The target is a sulfurtransferase TusA family protein from Actinomycetes.

Target sequence: MADVVIDCLGEFCPMPVIKLNKAVEKAAPGTTIEILSDDEGSKVDIPVWCRMRGQELVSQEARDGGWAFVVKVA

Starting binder sequence: SSLLEDMVEFLEDLIRRDVLVRDLRHYIRSVIKLFNATRHRMSRSIARRLRRILERVRREVESTDSEARAKAAIRRAKDEIEELINQ

Structure prediction before any mutation:
């Protein structure tokens, strides 16, 4: 279970990335953040953001109504 | 914070980071999609001005392979969006 969950179902890109960015800035290194999104753009946005910001994308899994991305804060 | 404030904050972050120009283009396209999905929540005047700003920056980042030029275009767009917030 991730330490933080961000529910972005129904939100359009790049809102999930914007919310992830804010959460990472507040979090201690090692915190796990799960982002729930049903916008297909997130499948590109979130991995690109993780690479850009040096964060670890732990997993990306299909879920009912979208995807769950888990990011570990570096 | 408002949608415009979130856009400004996001654009500012893009400017500060080492980012490939193709990723800058990608994120500008994403911001435009957000605008198109949410413009009905804005006044007609704000939506028109924001559309012009975003269309211009899209053209500018797509017309260059220079990170410095792309970021300069994004910085100008960010500043103009900040002006919309202050009105």
């Amino acid at each position: 279970m991730a330490d933080v969950v961000i529910d972005c179902l129904g939100e359009f890109c790049p809102m999930p990335v914007i919310k992830l960015n804010k959460a990472v800035e507040k979090a201690a290194p090692g915190t796990t953040i799960e982002i729930l999104s049903d916008d297909e753009g997130s499948k590109v946005d979130i991995p690109v953001w993780c690479r850009m910001r040096g964060q670890e994308l732990v997993s990306q899994e299909a879920r009912d109504g979208g995807w769950a991305f888990v990011v570990k804060v570096a | 914070s408002s949608l415009l404030e979130d856009m400004v904050e996001f654009l500012e972050d893009l400017i500060r980071r080492d980012v490939l120009v193709r990723d800058l283009r990608h994120y500008i396209r994403s911001v435009i999609k957000l605008f198109n999905a949410t413009r009905h929540r804005m006044s007609r005047s704000i939506a028109r001005r924001l559309r012009r700003i975003l269309e211009r920056v899209r053209r500018e980042v797509e017309s260059t392979d220079s990170e410095a030029r792309a970021k300069a275009a994004i910085r100008r767009a960010k500043d103009e969006i900040e002006e919309l917030i202050n009105q």

All structures and binding effects described here are model predictions, and none should be taken as an experimental finding.

Problem: Does the variant carrying F10I, H26E and A37L lose affinity for the target?

Solution: Yes, it is predicted to lose affinity. In the starting binder, Phe10 in helix 1 packs against the target's Pro14, Val17 and Ile18. In helix 2, His26 touches the target's Val44 and hydrogen-bonds to its Asp45, while Ala37 meets its Phe12. The variant cannot be placed reliably, so its contacts are unknown. A smaller side chain at 10 or an acid near Asp45 could hurt, but the effects cannot be separated.

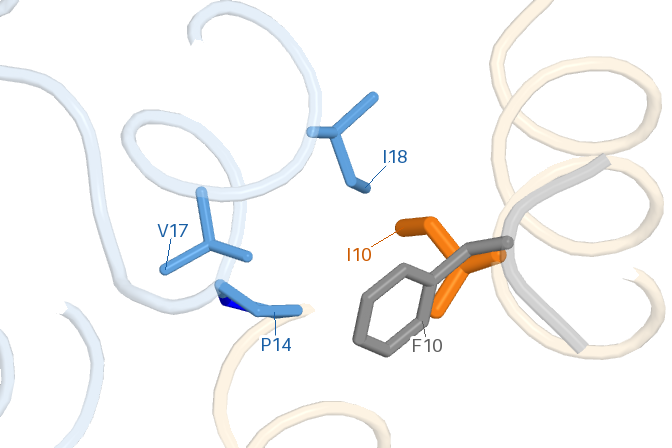
F10I, overlaid on the earlier pose, beside target Pro14, Val17 and Ile18, with the old side chain gray, the new one orange and target residues blue. Only one of the repeated predictions is pictured each time, with dashes for its possible hydrogen bonds; the text counts only contacts that most of the models share.

Problem: Describe how the variant with R17N, Y27L and A37K binds compared with the starting binder.

Solution: It is predicted to bind more tightly. The binder's loop residue Arg17 lies against the target's Arg53, a like charge, whereas neutral Asn17 packs on the target's Met52. In helix 2, Leu27 keeps Tyr27's packing on target Asp45 and Val48 but gives up its hydrogen bonds and its contacts with Trp49 and Met52. Lys37 touches Phe12, as alanine does. Relief of repulsion may help, though no substitution can be credited alone. This variant becomes the parent sequence, on which subsequent variants are built.

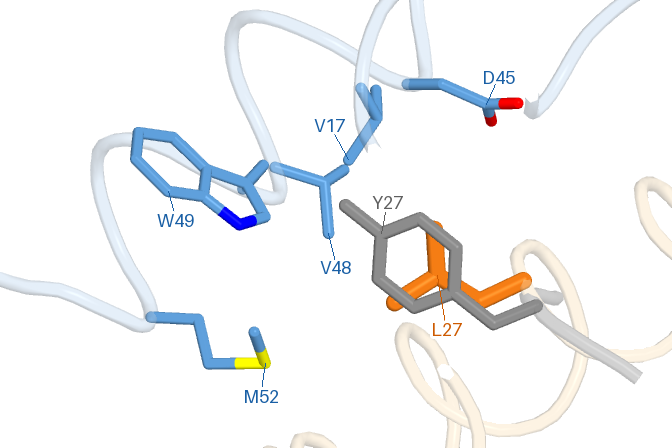
Y27L with target Asp45, Val48, Trp49 and Met52.

Problem: What would you expect if D6Q and L34V were applied to the parent sequence?

Solution: Expect much weaker binding, according to the model. Asp6 in helix 1 packs on the target's Ile18 and forms a salt bridge with its Lys22, and Leu34 in helix 2 rests on its Pro14 and Met15. Glutamine removes the charge, and valine is shorter and less suited to a helix. With no trustworthy pose for the variant, the cause stays uncertain.

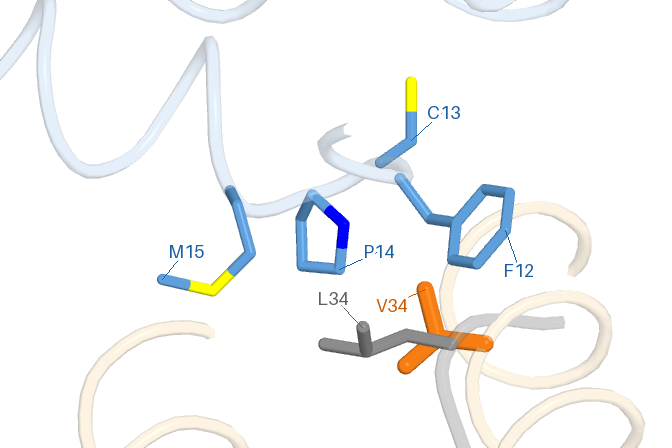
L34V near target Phe12, Cys13, Pro14 and Met15.

Problem: True or false: D6Y strengthens binding to the target.

Solution: False; predicted binding gets weaker. Tyrosine cannot reproduce Asp6's salt bridge to the target's Lys22, which may matter in this parent sequence. The model finds no dependable placement that would show what the ring does instead.

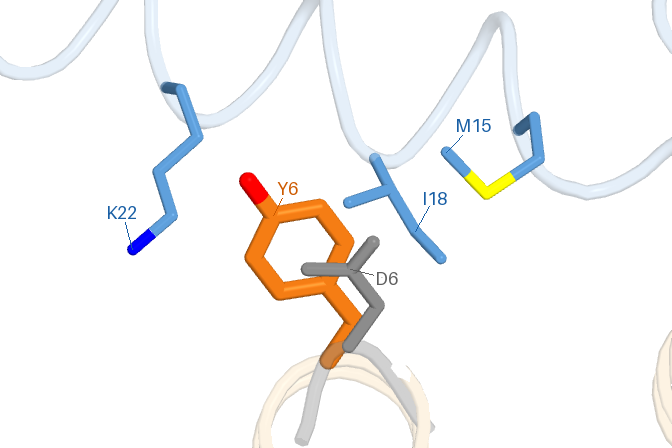
D6Y near target Met15, Ile18 and Lys22.

Problem: Does the T38H variant lose affinity for the target?

Solution: Yes, affinity is lost in the prediction. Neither threonine nor histidine at this helix 2 position touches the target consistently, so the contacts do not explain the loss.

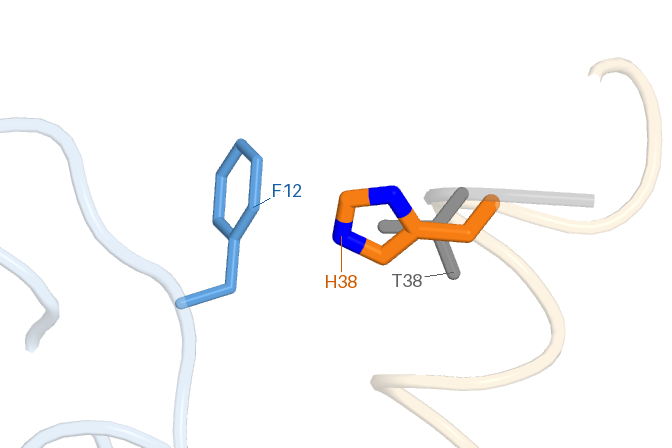
T38H near target Phe12.

Problem: Describe how the variant with D13L and L34S binds compared with the parent sequence.

Solution: It is modelled as binding more tightly. In helix 1, Asp13's salt bridge with the target's Arg53 gives way to Leu13 packing on target Asn21 and Met52. In helix 2, Ser34 gives up leucine's contacts with Pro14 and Met15, instead touching the target's Cys13 and hydrogen-bonding to its backbone.

Helix 1 also changes partners. Binder Asp6 gains Pro14 and Met15, and Glu9 gains Ile18, while Ser1 and Asp6 lose their bonds to Lys22 and Phe10 loses Ile18. The smaller serine may let the binder settle differently, though both substitutions could contribute. This variant is the new parent sequence.

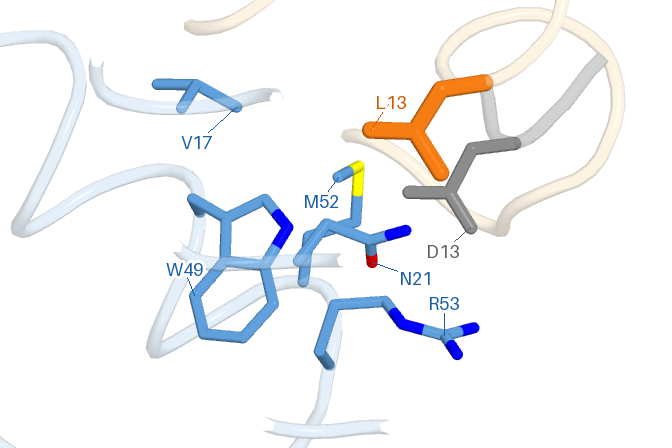
D13L with target Asn21, Met52 and Arg53.

Problem: What would you expect if D23E were applied to the parent sequence?

Solution: Expect roughly unchanged binding in the model. Either acid at this helix 2 position packs on the target's Val48 and forms a salt bridge with its Arg51. Glutamate adds packing on Arg51, the backbone of binder Asp18 gains a hydrogen bond to it, and binder Arg22 no longer lies close to it. Keeping the charge pair seems to matter more than these adjustments. Asp23 stays.

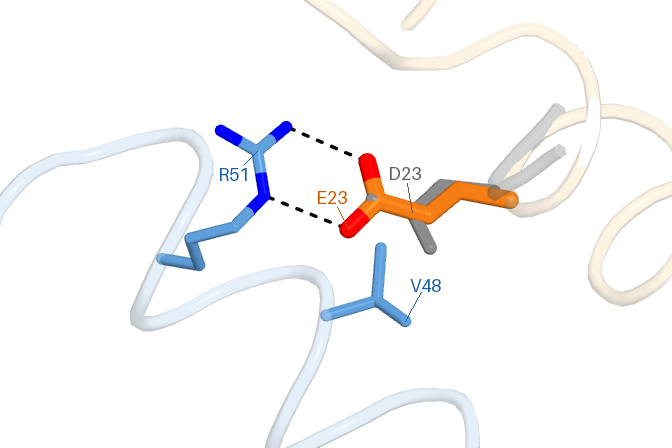
D23E with target Val48 and Arg51.

Problem: True or false: H26L strengthens binding to the target.

Solution: True, predicted binding improves. His26 in helix 2 packs on the target's Val44, while Leu26 only grazes Val44 and Val48, so added contact does not explain the gain. Leucine favors a helix and may suit these nonpolar neighbors better than a polar ring. Leu26 joins the parent sequence.

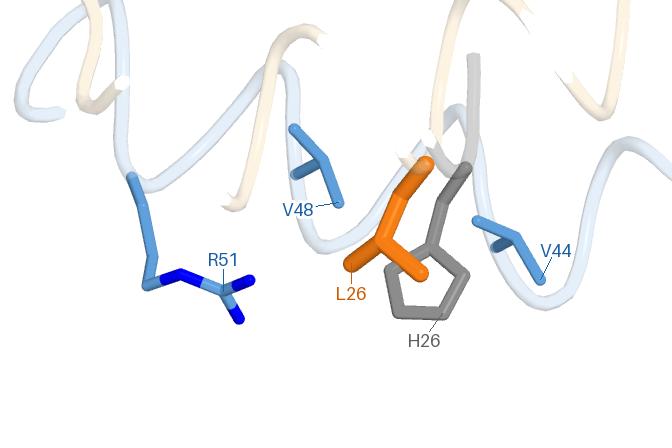
H26L with target Val44, Val48 and Arg51.

Problem: Does the F10V variant lose affinity for the target?

Solution: Yes, the model predicts a loss. Phe10 spans the target's Pro14 and Val17, but valine reaches only Pro14. Elsewhere in helix 1, Asp6 loses target Met15, Leu13 loses Met52, and Glu9 loses its salt bridge to Lys22. The large ring probably fills this hydrophobic patch and steadies its neighbors.

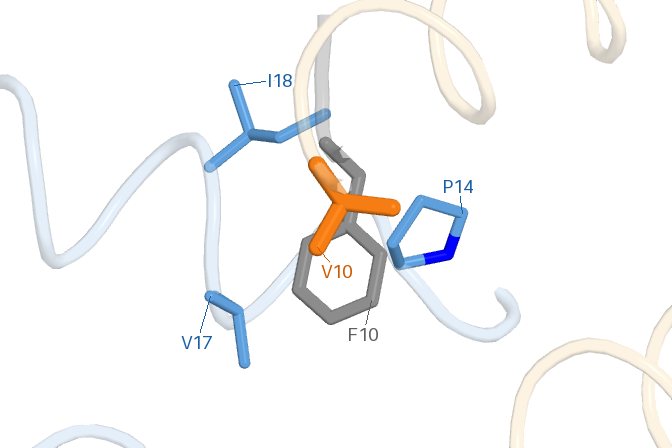
F10V with target Pro14, Val17 and Ile18.

Problem: Describe how the E55L variant binds compared with the parent sequence.

Solution: It is predicted to bind about as well. Position 55 lies in the binder's helix 3, where neither side chain makes lasting contact with the target. Binder Asn17 loses its packing on target Arg53, apparently at little cost. Glu55 is retained.

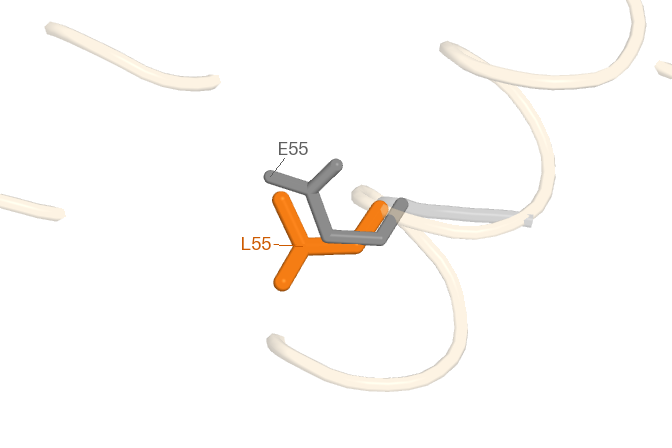
E55L, with no target residue near enough to be drawn.

Problem: What would you expect if R22H were applied to the parent sequence?

Solution: Expect little change in computed binding. Neither Arg22 nor His22 in the binder's helix 2 engages the target consistently, which probably explains the indifference. Arg22 remains.

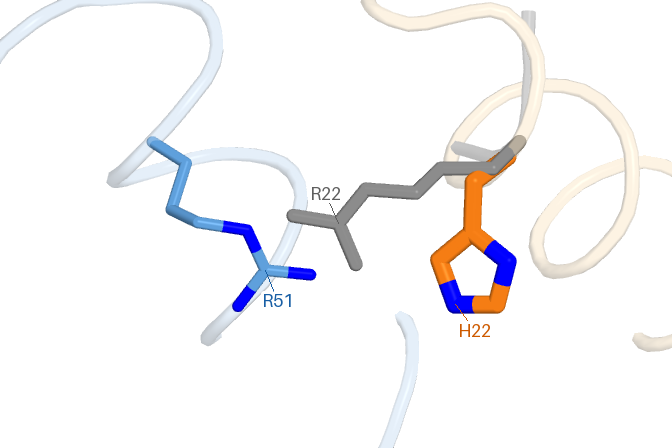
R22H near target Arg51.

Problem: True or false: E9G, R22Q and S34T together strengthen binding to the target.

Solution: False; predicted binding gets much weaker. Glycine removes Glu9's packing on the target's Ile18 and its salt bridge to Lys22, and may loosen helix 1, where Asp6 loses Pro14. Binder Gln22 has no regular partner. Thr34 keeps the hydrogen bond to the target's Cys13 backbone and adds contact with Phe12. Losing Glu9 is a plausible cause, but threonine's extra bulk could also contribute.

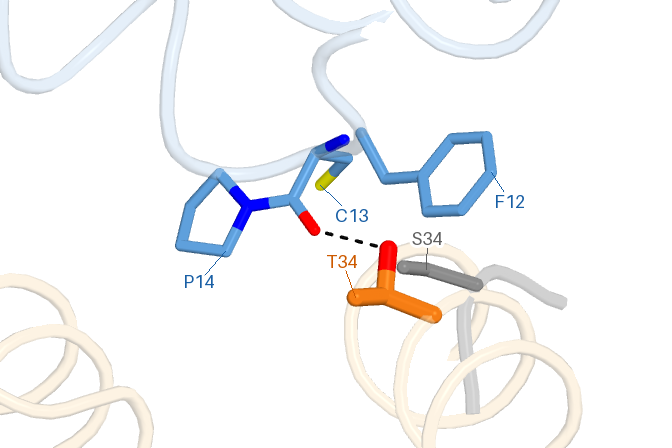
S34T with target Phe12, Cys13 and Pro14.

Problem: Does the S34L variant lose affinity for the target?

Solution: Yes, the predicted loss is large. Leucine packs on the target's Phe12 and Pro14 but cannot make serine's hydrogen bond to the Cys13 backbone, and binder Asn17 loses Arg53. This lone reversal shows that the parent sequence depends on Ser34, probably because a small hydroxyl-bearing side chain can nestle against the target's loop.

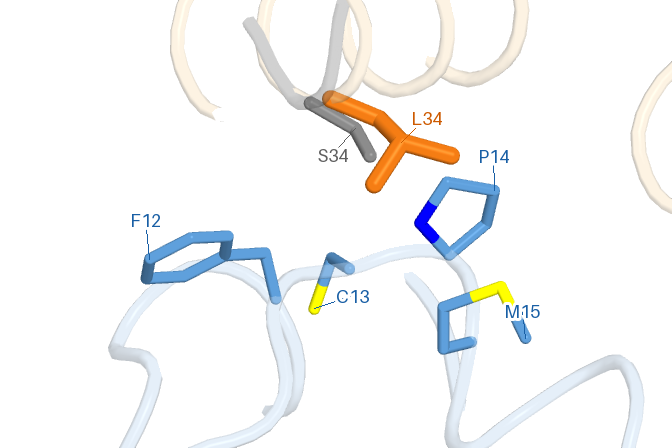
S34L with target Phe12, Cys13, Pro14 and Met15, the old binder overlaid on the new pose.

Problem: Describe how the variant with E9Q, L27Y and V31F binds compared with the parent sequence.

Solution: It is predicted to bind far more weakly. Gln9 loses the salt bridge and only brushes the target's Ile18 and Lys22. Tyr27 regains hydrogen bonds to the backbone of target Asp45 and Trp49. In helix 2, Val31 scarcely reaches the target's Cys13, whereas Phe31 packs on Pro14. Meanwhile binder Asp6 loses Pro14 and Asn17 loses Arg53. The lost charge or crowding by two added rings could outweigh the new contacts.

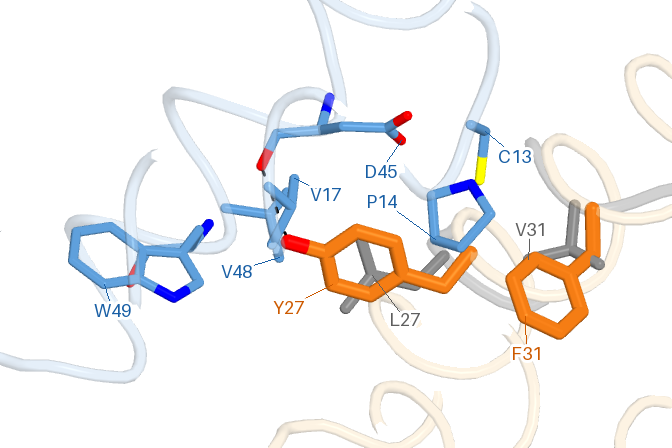
L27Y and V31F with target Cys13, Pro14, Asp45, Val48 and Trp49.

Problem: What would you expect if K37I and R41K were applied to the parent sequence?

Solution: Expect similar binding, as far as the model can tell. Ile37 keeps lysine's packing on the target's Phe12 but loses its salt bridge with Asp39. Further along helix 2, Arg41's faint contact with Phe12 disappears with lysine. The salt bridge appears dispensable as long as Phe12 stays covered. Neither substitution is kept.

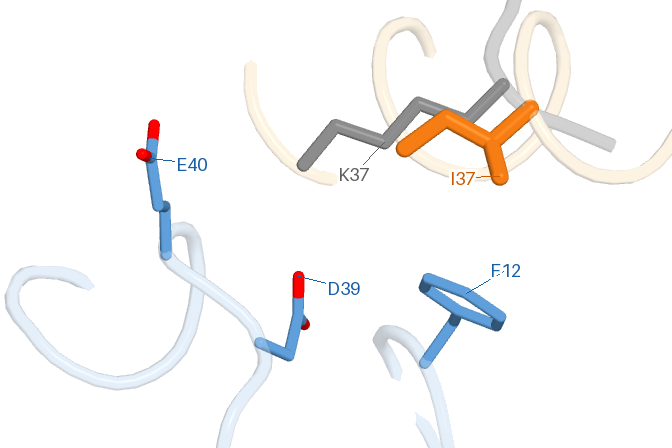
K37I with target Phe12, Asp39 and Glu40.

Problem: True or false: S34I strengthens binding to the target.

Solution: False; computed binding gets far weaker. Isoleucine touches the target's Phe12 and Cys13 but forfeits the backbone hydrogen bond. Further away, binder Leu13 loses Met52 and Asn17 loses Arg53. As with leucine, a bulky nonpolar group here seems to disturb the fit across the interface.

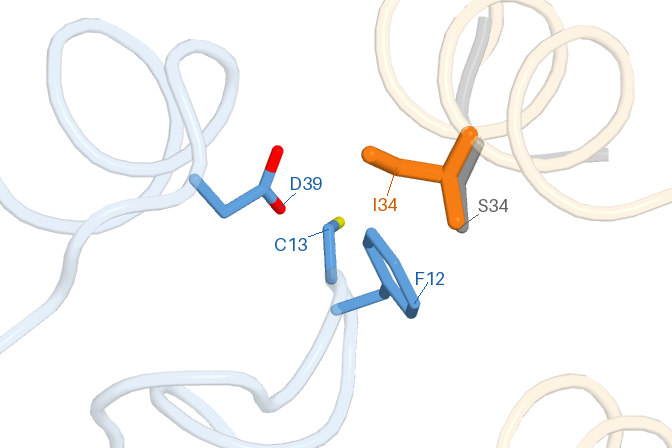
S34I with target Phe12, Cys13 and Asp39.

Problem: Does the variant carrying L13F, R22E and S34P lose affinity for the target?

Solution: Yes, predicted affinity falls sharply. Binder Phe13 keeps the target's Met52 and trades Asn21 for Trp49, while Glu22 finds no stable partner. Pro34 still touches Cys13 but lacks the hydroxyl and may distort helix 2. Binder Asn17 loses Met52 and Arg53, and Lys37 loses its salt bridge to Asp39. Proline is a likely contributor, given the other results at 34, but its effect is not isolated.

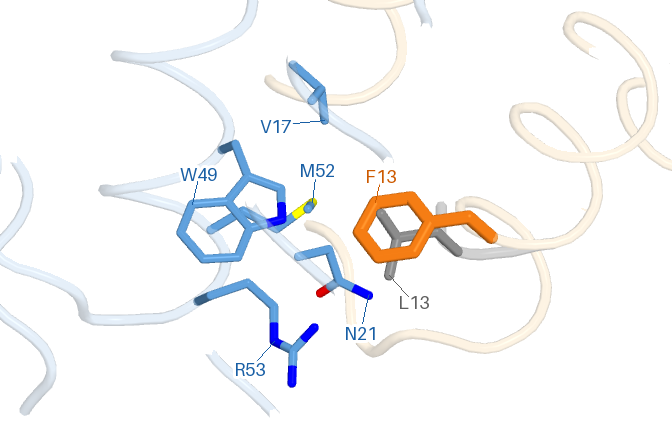
L13F with target Asn21, Trp49, Met52 and Arg53.

Problem: Describe how the D6Y variant binds compared with the current parent sequence.

Solution: It is predicted to bind more tightly. Tyr6 packs on the target's Pro14, Met15 and Ile18, as Asp6 does, while binder Leu3 gains Met15 and Phe10 regains Ile18. The same substitution fared worse earlier, when Asp6 had a salt bridge to the target's Lys22. That bridge is absent from this parent sequence, so the ring presumably offers a better match to the nonpolar surface without sacrificing a charge pair. Tyr6 is carried forward.

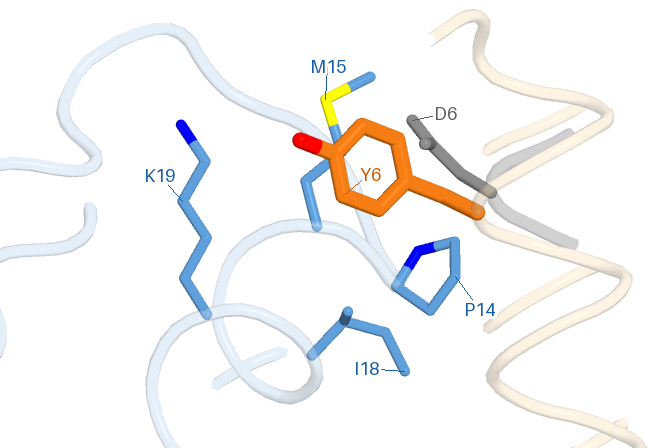
D6Y with target Pro14, Met15, Ile18 and Lys19.

Problem: What would you expect if L27R were applied to the parent sequence?

Solution: Expect much weaker binding in the prediction. Leu27 packs on the target's Asp45 and Val48, and the arginine variant has no reliable pose. Although Asp45 might seem an inviting partner, a long charged side chain probably fits poorly into this largely nonpolar contact. Leu27 stays.

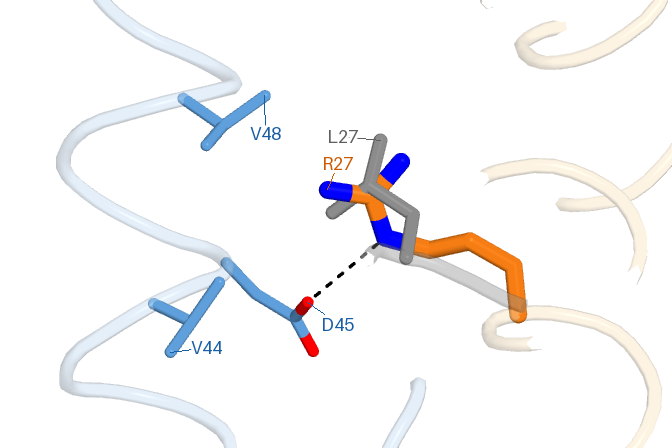
L27R near target Val44, Asp45 and Val48.

The best design overall carries D6Y, D13L, R17N, H26L, Y27L, L34S and A37K. It is predicted to bind far better than the starting binder, and its interface is modelled with confidence.

Final binder sequence: SSLLEYMVEFLELLIRNDVLVRDLRLLIRSVIKSFNKTRHRMSRSIARRLRRILERVRREVESTDSEARAKAAIRRAKDEIEELINQ

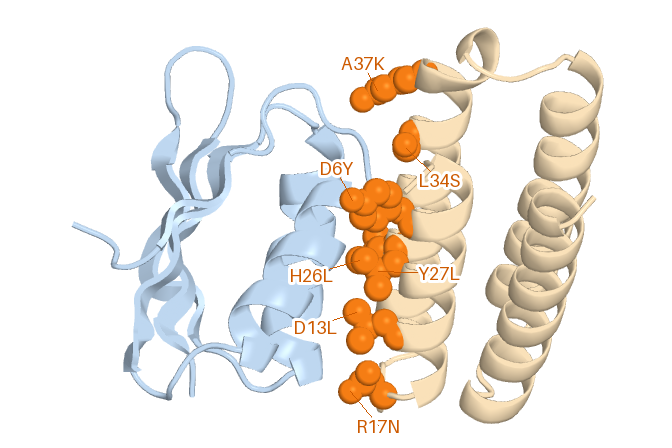
The whole final complex, with the target pale blue, the binder pale orange and the side chains that differ from the start shown as orange spheres.

The predictions favor a binder whose first helix covers the target's Pro14, Met15, Val17 and Ile18 with large, mostly nonpolar side chains. Phe10 does better than valine, and Tyr6, supported by Leu3, helps in the later setting where Asp6 has no salt bridge to lose. Binder Leu13, Leu14, Asn17 and Val19 gather around the target's Met52, with neutral Asn17 also hydrogen-bonding to Arg53.

On helix 2, the clearest predicted preference is for small, polar Ser34 against the backbone of the target's Cys13. Leucine is favored at 26 and 27, near the target's Val44 and Val48, and Ser30 hydrogen-bonds to its Asp45. Binder Lys37 and Thr38 cover the target's Phe12, and isoleucine appears acceptable at 37.

Two binder acids pair with target bases in the model: Glu9 with Lys22, and either aspartate or glutamate at 23 with Arg51. Both variants lacking Glu9 fare much worse, though each carries other substitutions. Binder positions 22 and 55 tolerate the single substitutions tried, with no predicted gain. The predictions argue against bulky nonpolar residues at 34, arginine at 27, histidine at 38 and shrinking Phe10, and they suggest judging each substitution in the sequence that will carry it.